# Fitting a minibinder to a bacterial DUF2203 protein

A tryptophan, with its broad, flat indole ring, sits partway along one of the helices of our target, a bacterial DUF2203 domain-containing protein. Around it lie leucines, alanines and scattered charges, with a short strand off to one side. The binder is a 77-residue miniprotein of three helices.

Target sequence: MDYLFKKHYTRDEARGLLPSIRQWLQTLAGLRQQLNQYDQRLAALLSAGHDAGGETANQWAKTLADIKKILGEFQKREIQIKDLDRGLVDFPAILGGKEVFLCWEQDEEDIEFWHDLKSGYAGRERL

Starting binder: SNNKSFIALLKRAVKRLMKLAKKDKDPNSAAGRIFRYIYDVLEEAFGDDDDDDFDDDPVDIVKAVIKILEDIIKILQ

The two are predicted to dock like this:
């Protein structure tokens, strides 16, 4: 009743998702770069009143849709993306009856850390 | 969370779309056609049965696009 999240991960459950999360974060990085490029082009075309923006608009929209679909995979699993550039994610978990986060960033091989809901990465402790 | 640069990109896009929608309500303008291109892609991608809300009204199309951007911002905040 007092928990913020509906899903709570064991270390093994979070570990099992790492291959998928690595792939999703890698794809997101590419899509974010693409979206930035198309957004700059689209902004320029809109500023000039240019009618020939259909392909750029389609690519911008498709890139945005692909991003939203991947973020939906994190959202439905309640996996928190804390830093897209670092690949930092938090998994809701229960330790000693207390709701916490298991904490992982993409340079790390395994789930080895946790922190309370407020302290963030800087306050993480080894499992 | 620290997703500031990507959120800033999305917020700039929202601001740009809102400004254009205020300035140019003609669905046959360059802006109106661009909104329609974006909407068509997003509607196909997400498969929503929301047809009766979009009688070629550019305000409704802009609202749908902005809602998707704001949903993404929410996930990352």
């Amino acid at each position: 009743m007092d928990y913020l999240f509906k899903k709570h991960y064991t270390r093994d459950e979070a570990r099992g998702l790492l291959p998928s999360i690595r792939q999703w974060l890698q794809t997101l990085a590419g899509l974010r770069q693409q979206l930035n490029q198309y957004d700059q082009r689209l902004a320029a075309l809109l500023s000039a009143g240019h009618d020939a923006g259909g392909e750029t608009a389609n690519q911008w929209a498709k890139t945005l849709a692909d991003i939203k679909k991947i973020l939906g995979e994190f959202q439905k699993r309640e996996i928190q993306i804390k830093d897209l550039d670092r690949g930092l994610v938090d998994f809701p978990a229960i330790l000693g009856g207390k709701e916490v986060f298991l904490c992982w960033e993409q340079d790390e091989e395994d789930i080895e850390f946790w922190h309370d809901l407020k302290s963030g990465y800087a306050g993480r402790e080894r499992l | 969370s620290n997703n500031k640069s990507f959120i800033a990109l999305l917020k700039r896009a929202v601001k740009r779309l809102m400004k254009l929608a205020k300035k140019d309500k003609d669905p046959n303008s360059a802006a109106g056609r661009i909104f329609r291109y974006i909407y068509d892609v997003l509607e196909e991608a997400f498969g929503d049965d929301d047809d009766d809300d979009f009688d070629d009204d550019p305000v409704d199309i802009v609202k749908a696009v902005i809602k998707i951007l704001e949903d993404i911002i929410k996930i990352l905040q």

Every structure and binding effect described here comes from prediction, with nothing measured. Each design makes one swap in the current lead, the best binder so far, and is compared with it.

## 1. Ile38Thr

Ile38Thr is a predicted loss for binding. Ile38, in the binder's second helix, rests against the target's Ala57, Trp60 and Ala61. Threonine keeps Ala61 and gains a backbone hydrogen bond with the target's Asn58, but gives up Ala57 and Trp60. The polar contact seems a poor trade for that hydrophobic fit.

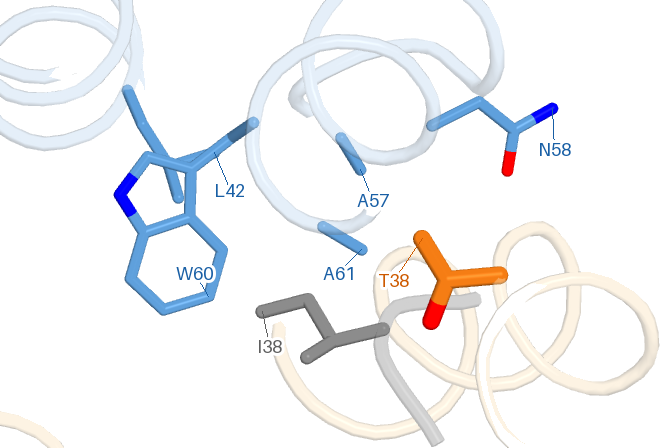
Ile38Thr near Ala57, Asn58, Trp60 and Ala61, with the old side chain gray, the new one orange and target residues blue. Only one of the repeated predictions is pictured each time, with dashes for its possible hydrogen bonds; a bond that most other predictions lack is treated as absent in the text.

## 2. Leu20Phe

With Leu20Phe in place, the binder is predicted to outperform the starting design. Both side chains reach from the first helix to the target's Leu46, and after the swap the binder's Phe35 meets it too. The larger ring probably covers this greasy spot better. This becomes the current lead.

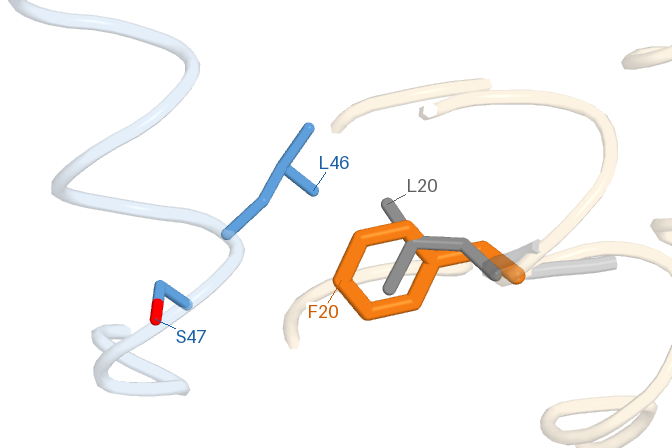
Leu20Phe beside the target's Leu46 and Ser47.

## 3. Asn3Tyr

In the model, Asn3Tyr appears to compromise binding severely. Asn3, in the binder's N-terminal loop, hydrogen-bonds to the backbone of the target's Ile81 and Leu84. Tyrosine still touches Leu84 but loses those bonds, and the binder's Ser1 and Asn2 let go of the target's Lys82. The small amide likely pins the whole loop in place.

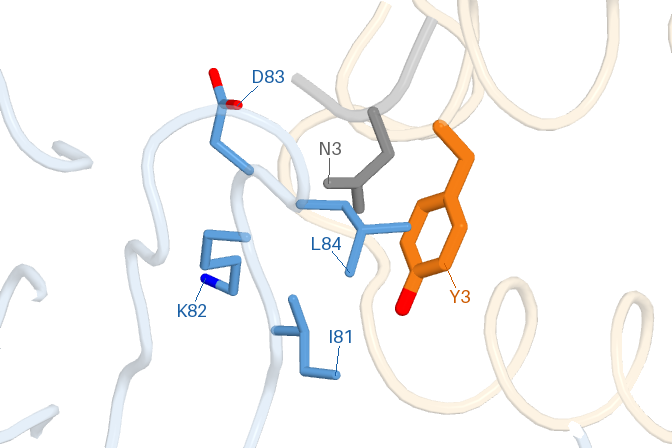
Asn3Tyr with target residues Ile81 through Leu84.

## 4. Leu42Phe

Relative to the current lead, Leu42Phe leaves the predicted association about the same. This second-helix position keeps the target's Ala61 and trades Ala65 for Leu64, while the binder's Val65 and Ile72 lose Trp60 and Leu64, respectively. Gains and losses may simply cancel, and leucine stays.

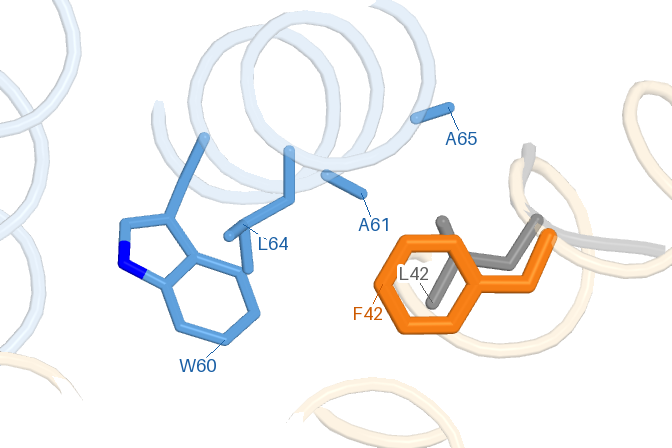
Leu42Phe near the target's Trp60, Ala61, Leu64 and Ala65.

## 5. Ala13Lys

The Ala13Lys variant is predicted to engage the target less strongly than the current lead. Alanine, in the first helix, only grazes the target's Asp39 and Trp60. Lysine forms a salt bridge with Asp39 and reaches Leu35, but the binder's Phe6 loses the target's Ile67, and Leu9 loses Leu35 and Asn36. The long side chain may disturb more packing than its charge repays.

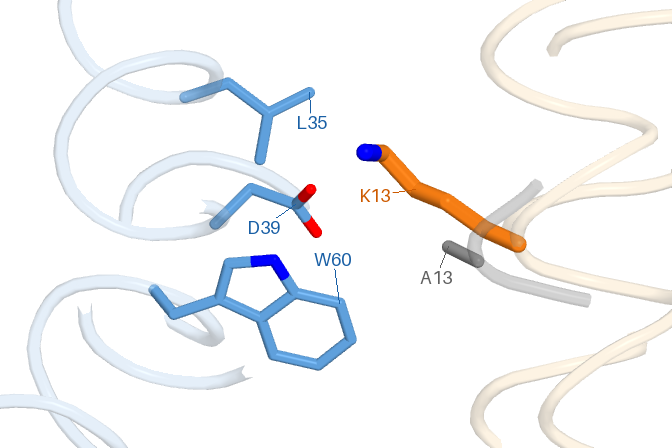
Ala13Lys with the target's Leu35, Asp39 and Trp60.

## 6. Ile38Ser

Ile38Ser is a large loss for computed binding. Serine hydrogen-bonds to the target's Asn58 but abandons isoleucine's contacts with Ala57, Trp60 and Ala61. The binder's Phe35 picks up Trp60 while leaving the target's Leu46. As with threonine, hydrogen bonding seems no substitute for nonpolar bulk here.

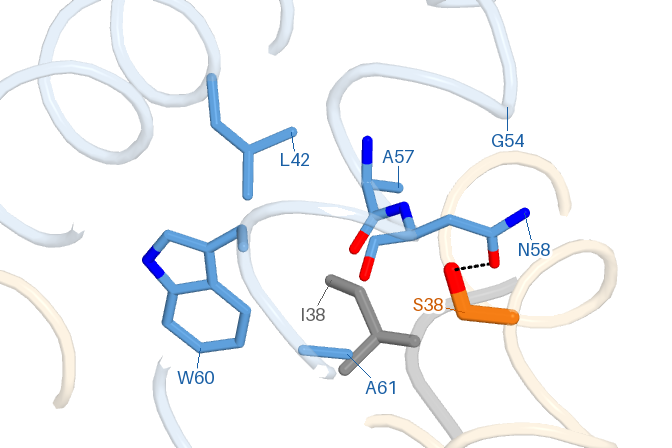
Ile38Ser among the target's Ala57, Asn58, Trp60 and Ala61.

## 7. Ser5Ile

With Ser5Ile in place, the modelled binder underperforms the current lead. Either side chain, early in the first helix, just brushes the target's Asp85, whose charge offers isoleucine little. The binder's Asn3 and Leu76 both stop packing against the target's Leu84, so the cost may be indirect.

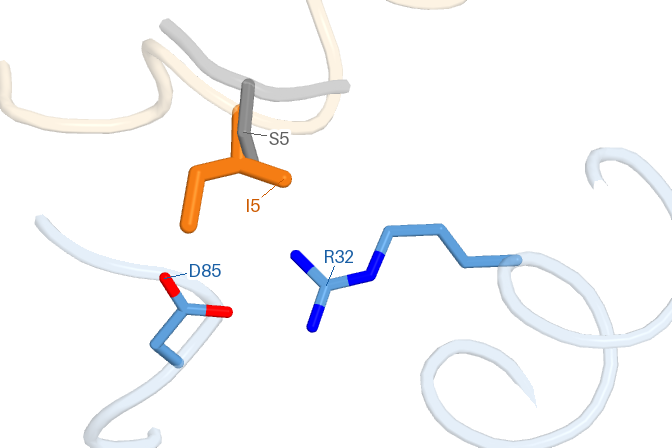
Ser5Ile near the target's Arg32 and Asp85.

## 8. Val65Phe

Val65Phe appears to cut predicted binding sharply. Valine, in the third helix, touches the target's Trp60, and phenylalanine adds Ala61 and Leu64. However, the binder's Leu42 loses Ala61, and its Phe46 loses the target's Lys69. The ring probably intrudes on space the second helix needs.

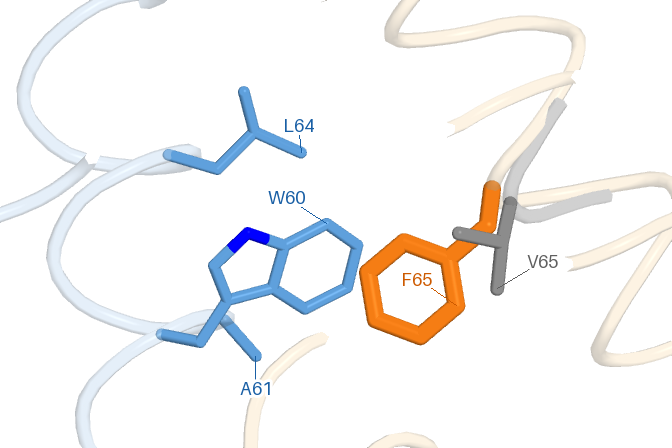
Val65Phe against the target's Trp60, Ala61 and Leu64.

## 9. Leu69Asn

Relative to the current lead, Leu69Asn greatly weakens the predicted association. Leucine, in the third helix, lies against the target's Trp60 and Leu64, whereas asparagine scarcely reaches Leu64. New polar contacts from the binder's first helix don't rescue it. An amide is likely a poor match for this oily surface.

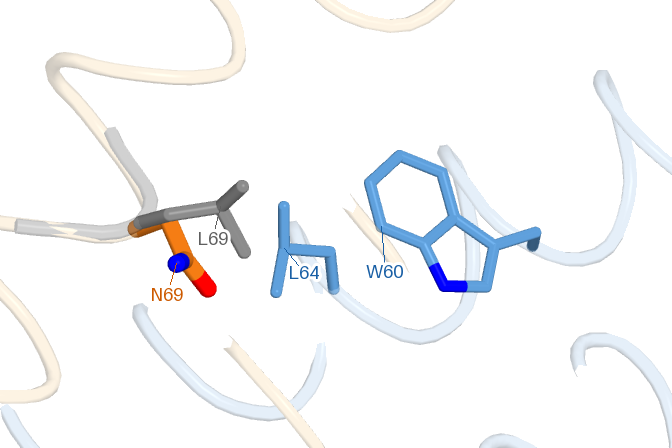
Leu69Asn beside the target's Trp60 and Leu64.

## 10. Ile38Val

The Ile38Val variant engages the target far less strongly than the current lead in the model. Valine, just one carbon smaller, keeps the target's Ala57 and Ala61 but misses Trp60, and the binder's Leu42, Phe46 and Ile68 lose contacts too. Threonine and serine also missed the indole, suggesting that isoleucine's reach matters, though the contacts don't explain why threonine's penalty is milder.

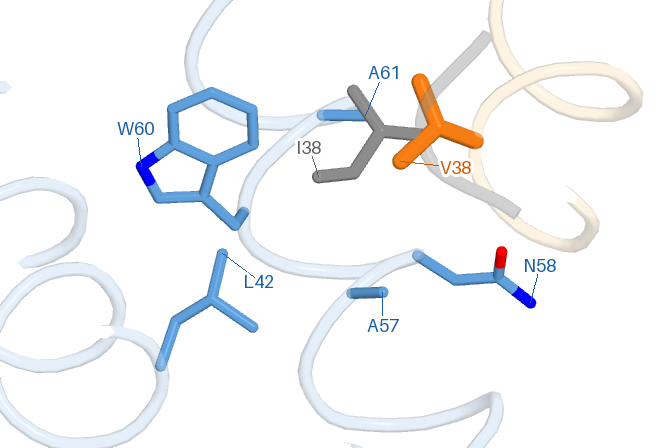
Ile38Val near the target's Ala57, Trp60 and Ala61.

## 11. Phe6Arg

Phe6Arg is a heavy predicted loss for binding. Phe6, in the first helix, nestles among the target's Arg32, Leu35, Ile67 and Leu84. The variant has no reliable modelled pose, so its contacts are unknown. A positive charge would plausibly be unwelcome in a mostly hydrophobic pocket beside another arginine.

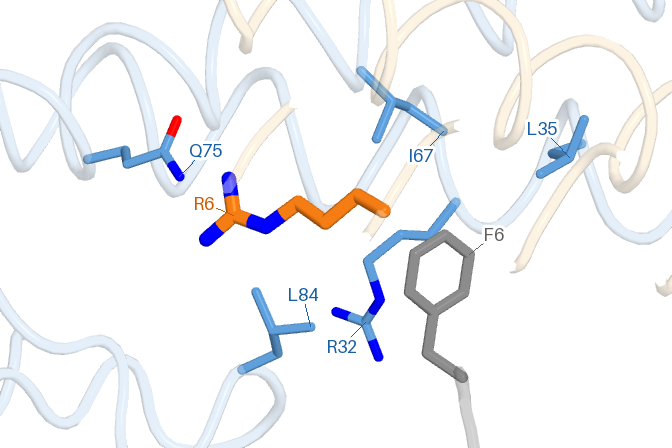
Phe6Arg laid onto the earlier design's pose, with the target's Arg32, Leu35, Ile67 and Leu84.

## 12. Leu76Trp

With Leu76Trp in place, the binder is predicted to fall far short of the current lead. Leu76, at the end of the third helix, sits against the target's Leu71 and Leu84. The model cannot place this variant with confidence either. Tryptophan may be too bulky for the space between those leucines.

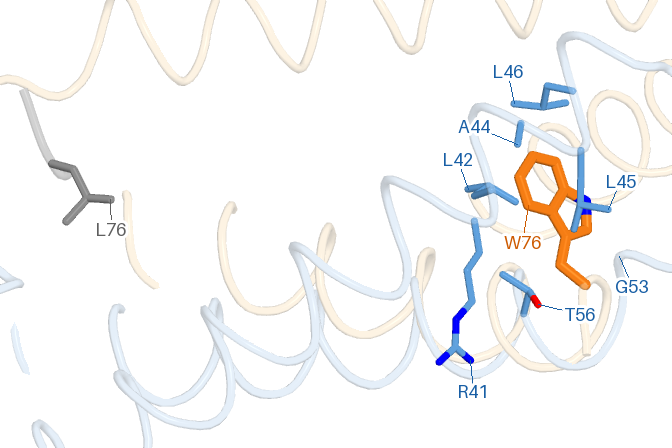
Leu76Trp laid onto the earlier design's pose, with target residues including Arg41, Leu42, Leu45 and Leu46.

## 13. Phe46Trp

By prediction, Phe46Trp appears to compromise binding. Phenylalanine, in the second helix, lies across the target's Ala65, Lys68 and Lys69. Tryptophan loses Lys69, and the binder's Ile68 parts from the target's Lys68. Lysine's hydrocarbon stem can cradle a ring, but the smaller ring seems to fit better.

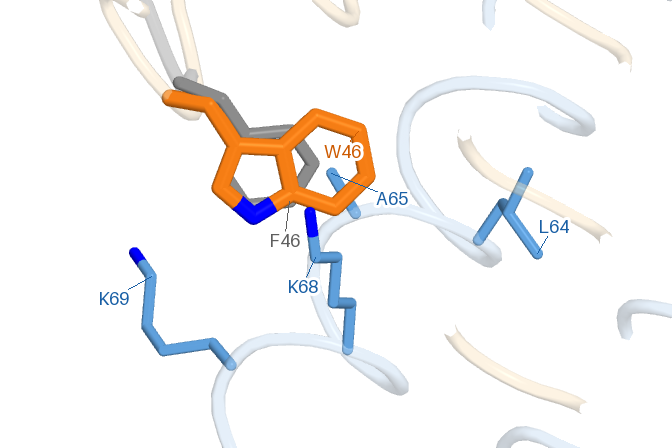
Phe46Trp near the target's Ala65, Lys68 and Lys69.

## 14. Leu42Ile

Relative to the current lead, Leu42Ile weakens the computed association considerably. Isoleucine holds the target's Ala61 but loses Ala65, and the binder's Phe46 loses the target's Lys69. Since phenylalanine was tolerated, shape is the likelier problem than size: isoleucine branches right next to the backbone, unlike leucine or phenylalanine.

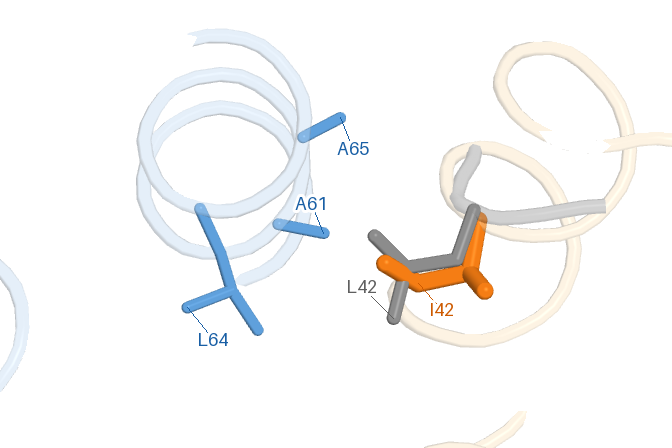
Leu42Ile with the target's Ala61, Leu64 and Ala65.

## 15. Ala31Val

The Ala31Val variant is expected to engage the target about as strongly as the current lead. In the second helix, valine turns alanine's glancing touch on the target's Leu46 into real packing. That may add little where the binder's Phe20 already covers the leucine, and alanine stays.

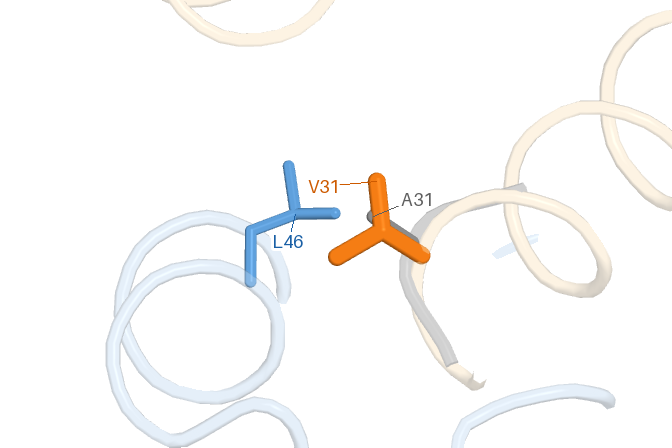
Ala31Val beside the target's Leu46.

## 16. Asn2Leu

Asn2Leu is roughly binding-neutral in the prediction. Leucine drops asparagine's hydrogen bond to the target's Asp83 but still rests against it, and the backbone-to-backbone bond with the target's Lys82 survives. This loop position seems to work mainly through its main chain. The swap is not kept.

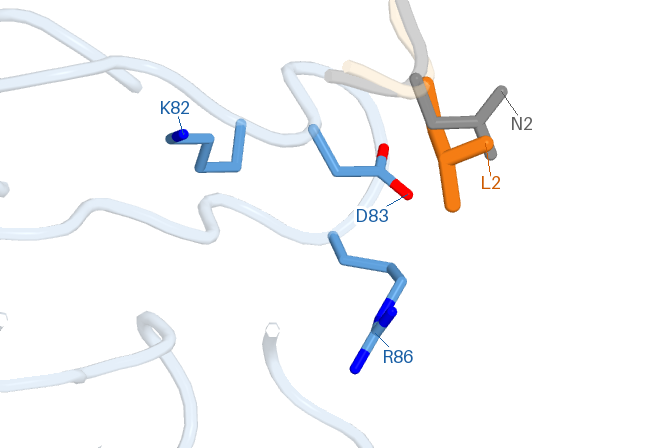
Asn2Leu near the target's Lys82, Asp83 and Arg86.

## 17. Leu69Val

With Leu69Val in place, the binder is predicted to outperform the current lead. Valine keeps the target's Leu64 and releases Trp60, which the binder's Leu17 now meets. The binder's Phe20 also gains the target's Ser47, and Ile34 gains Asp51. A smaller side chain that, unlike asparagine, stays nonpolar may let the helices settle more closely. This becomes the current lead.

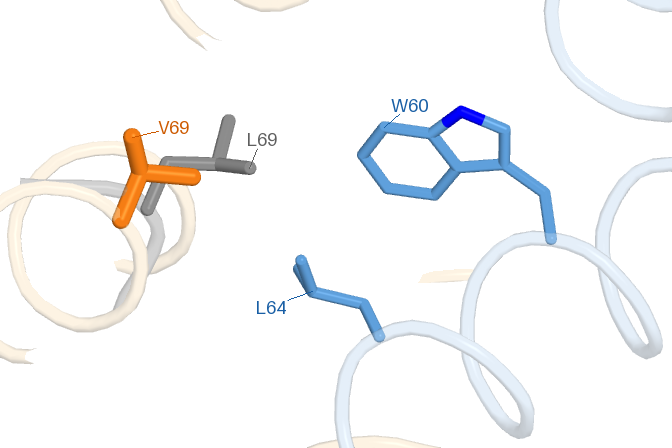
Leu69Val beside the target's Trp60 and Leu64.

## 18. Leu42Asn

In the model, Leu42Asn appears to damage binding badly. Asparagine keeps leucine's contact with the target's Ala61 and adds a hydrogen bond to the backbone of Lys62, but the binder's Leu9, Arg16 and Ala30 lose packing farther away. Alongside phenylalanine and isoleucine, this suggests the position needs both nonpolar character and a suitable shape.

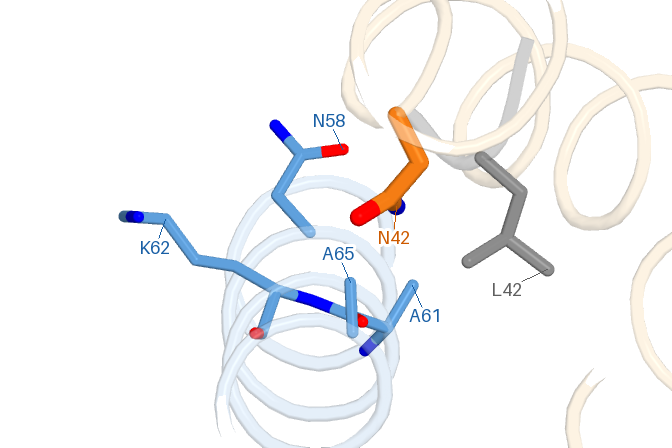
Leu42Asn near the target's Asn58, Ala61, Lys62 and Ala65.

## What this target wants

The best design overall is Leu20Phe/Leu69Val. It has a confidently modelled interface and is predicted to bind far better than the start.

Final binder: SNNKSFIALLKRAVKRLMKFAKKDKDPNSAAGRIFRYIYDVLEEAFGDDDDDDFDDDPVDIVKAVIKIVEDIIKILQ

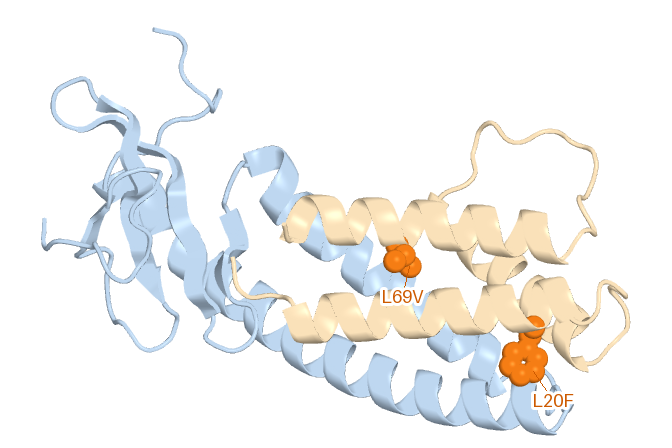
The final complex, with the target pale blue, the binder pale orange and the changed side chains as orange spheres.

The predictions favor closely fitted hydrophobic side chains around the target's Trp60, Ala61 and Leu64. On the binder, that means isoleucine at 38, leucine or phenylalanine at 42, and compact valines at 65 and 69. Phenylalanine suits position 20, over the target's Leu46, and position 46, against the target's lysines.

Toward the target's strand, they favor the binder's Phe6 and Leu76 around Leu84, with Asn3 hydrogen-bonding to the target's backbone. The binder's Arg16, Arg33 and Asp71 form salt bridges with the target's Asp39, Asp51 and Lys68, though no swap tests them directly. Binder positions 2 and 31 look more forgiving.

The predictions argue against polar or charged side chains at binder positions 6, 38, 42 and 69, shortening Ile38, isoleucine at 42, bigger residues at 3, 5 and 13, and oversized rings at 46, 65 and 76. In these models, a new hydrogen bond or salt bridge does not make up for the packing lost with it.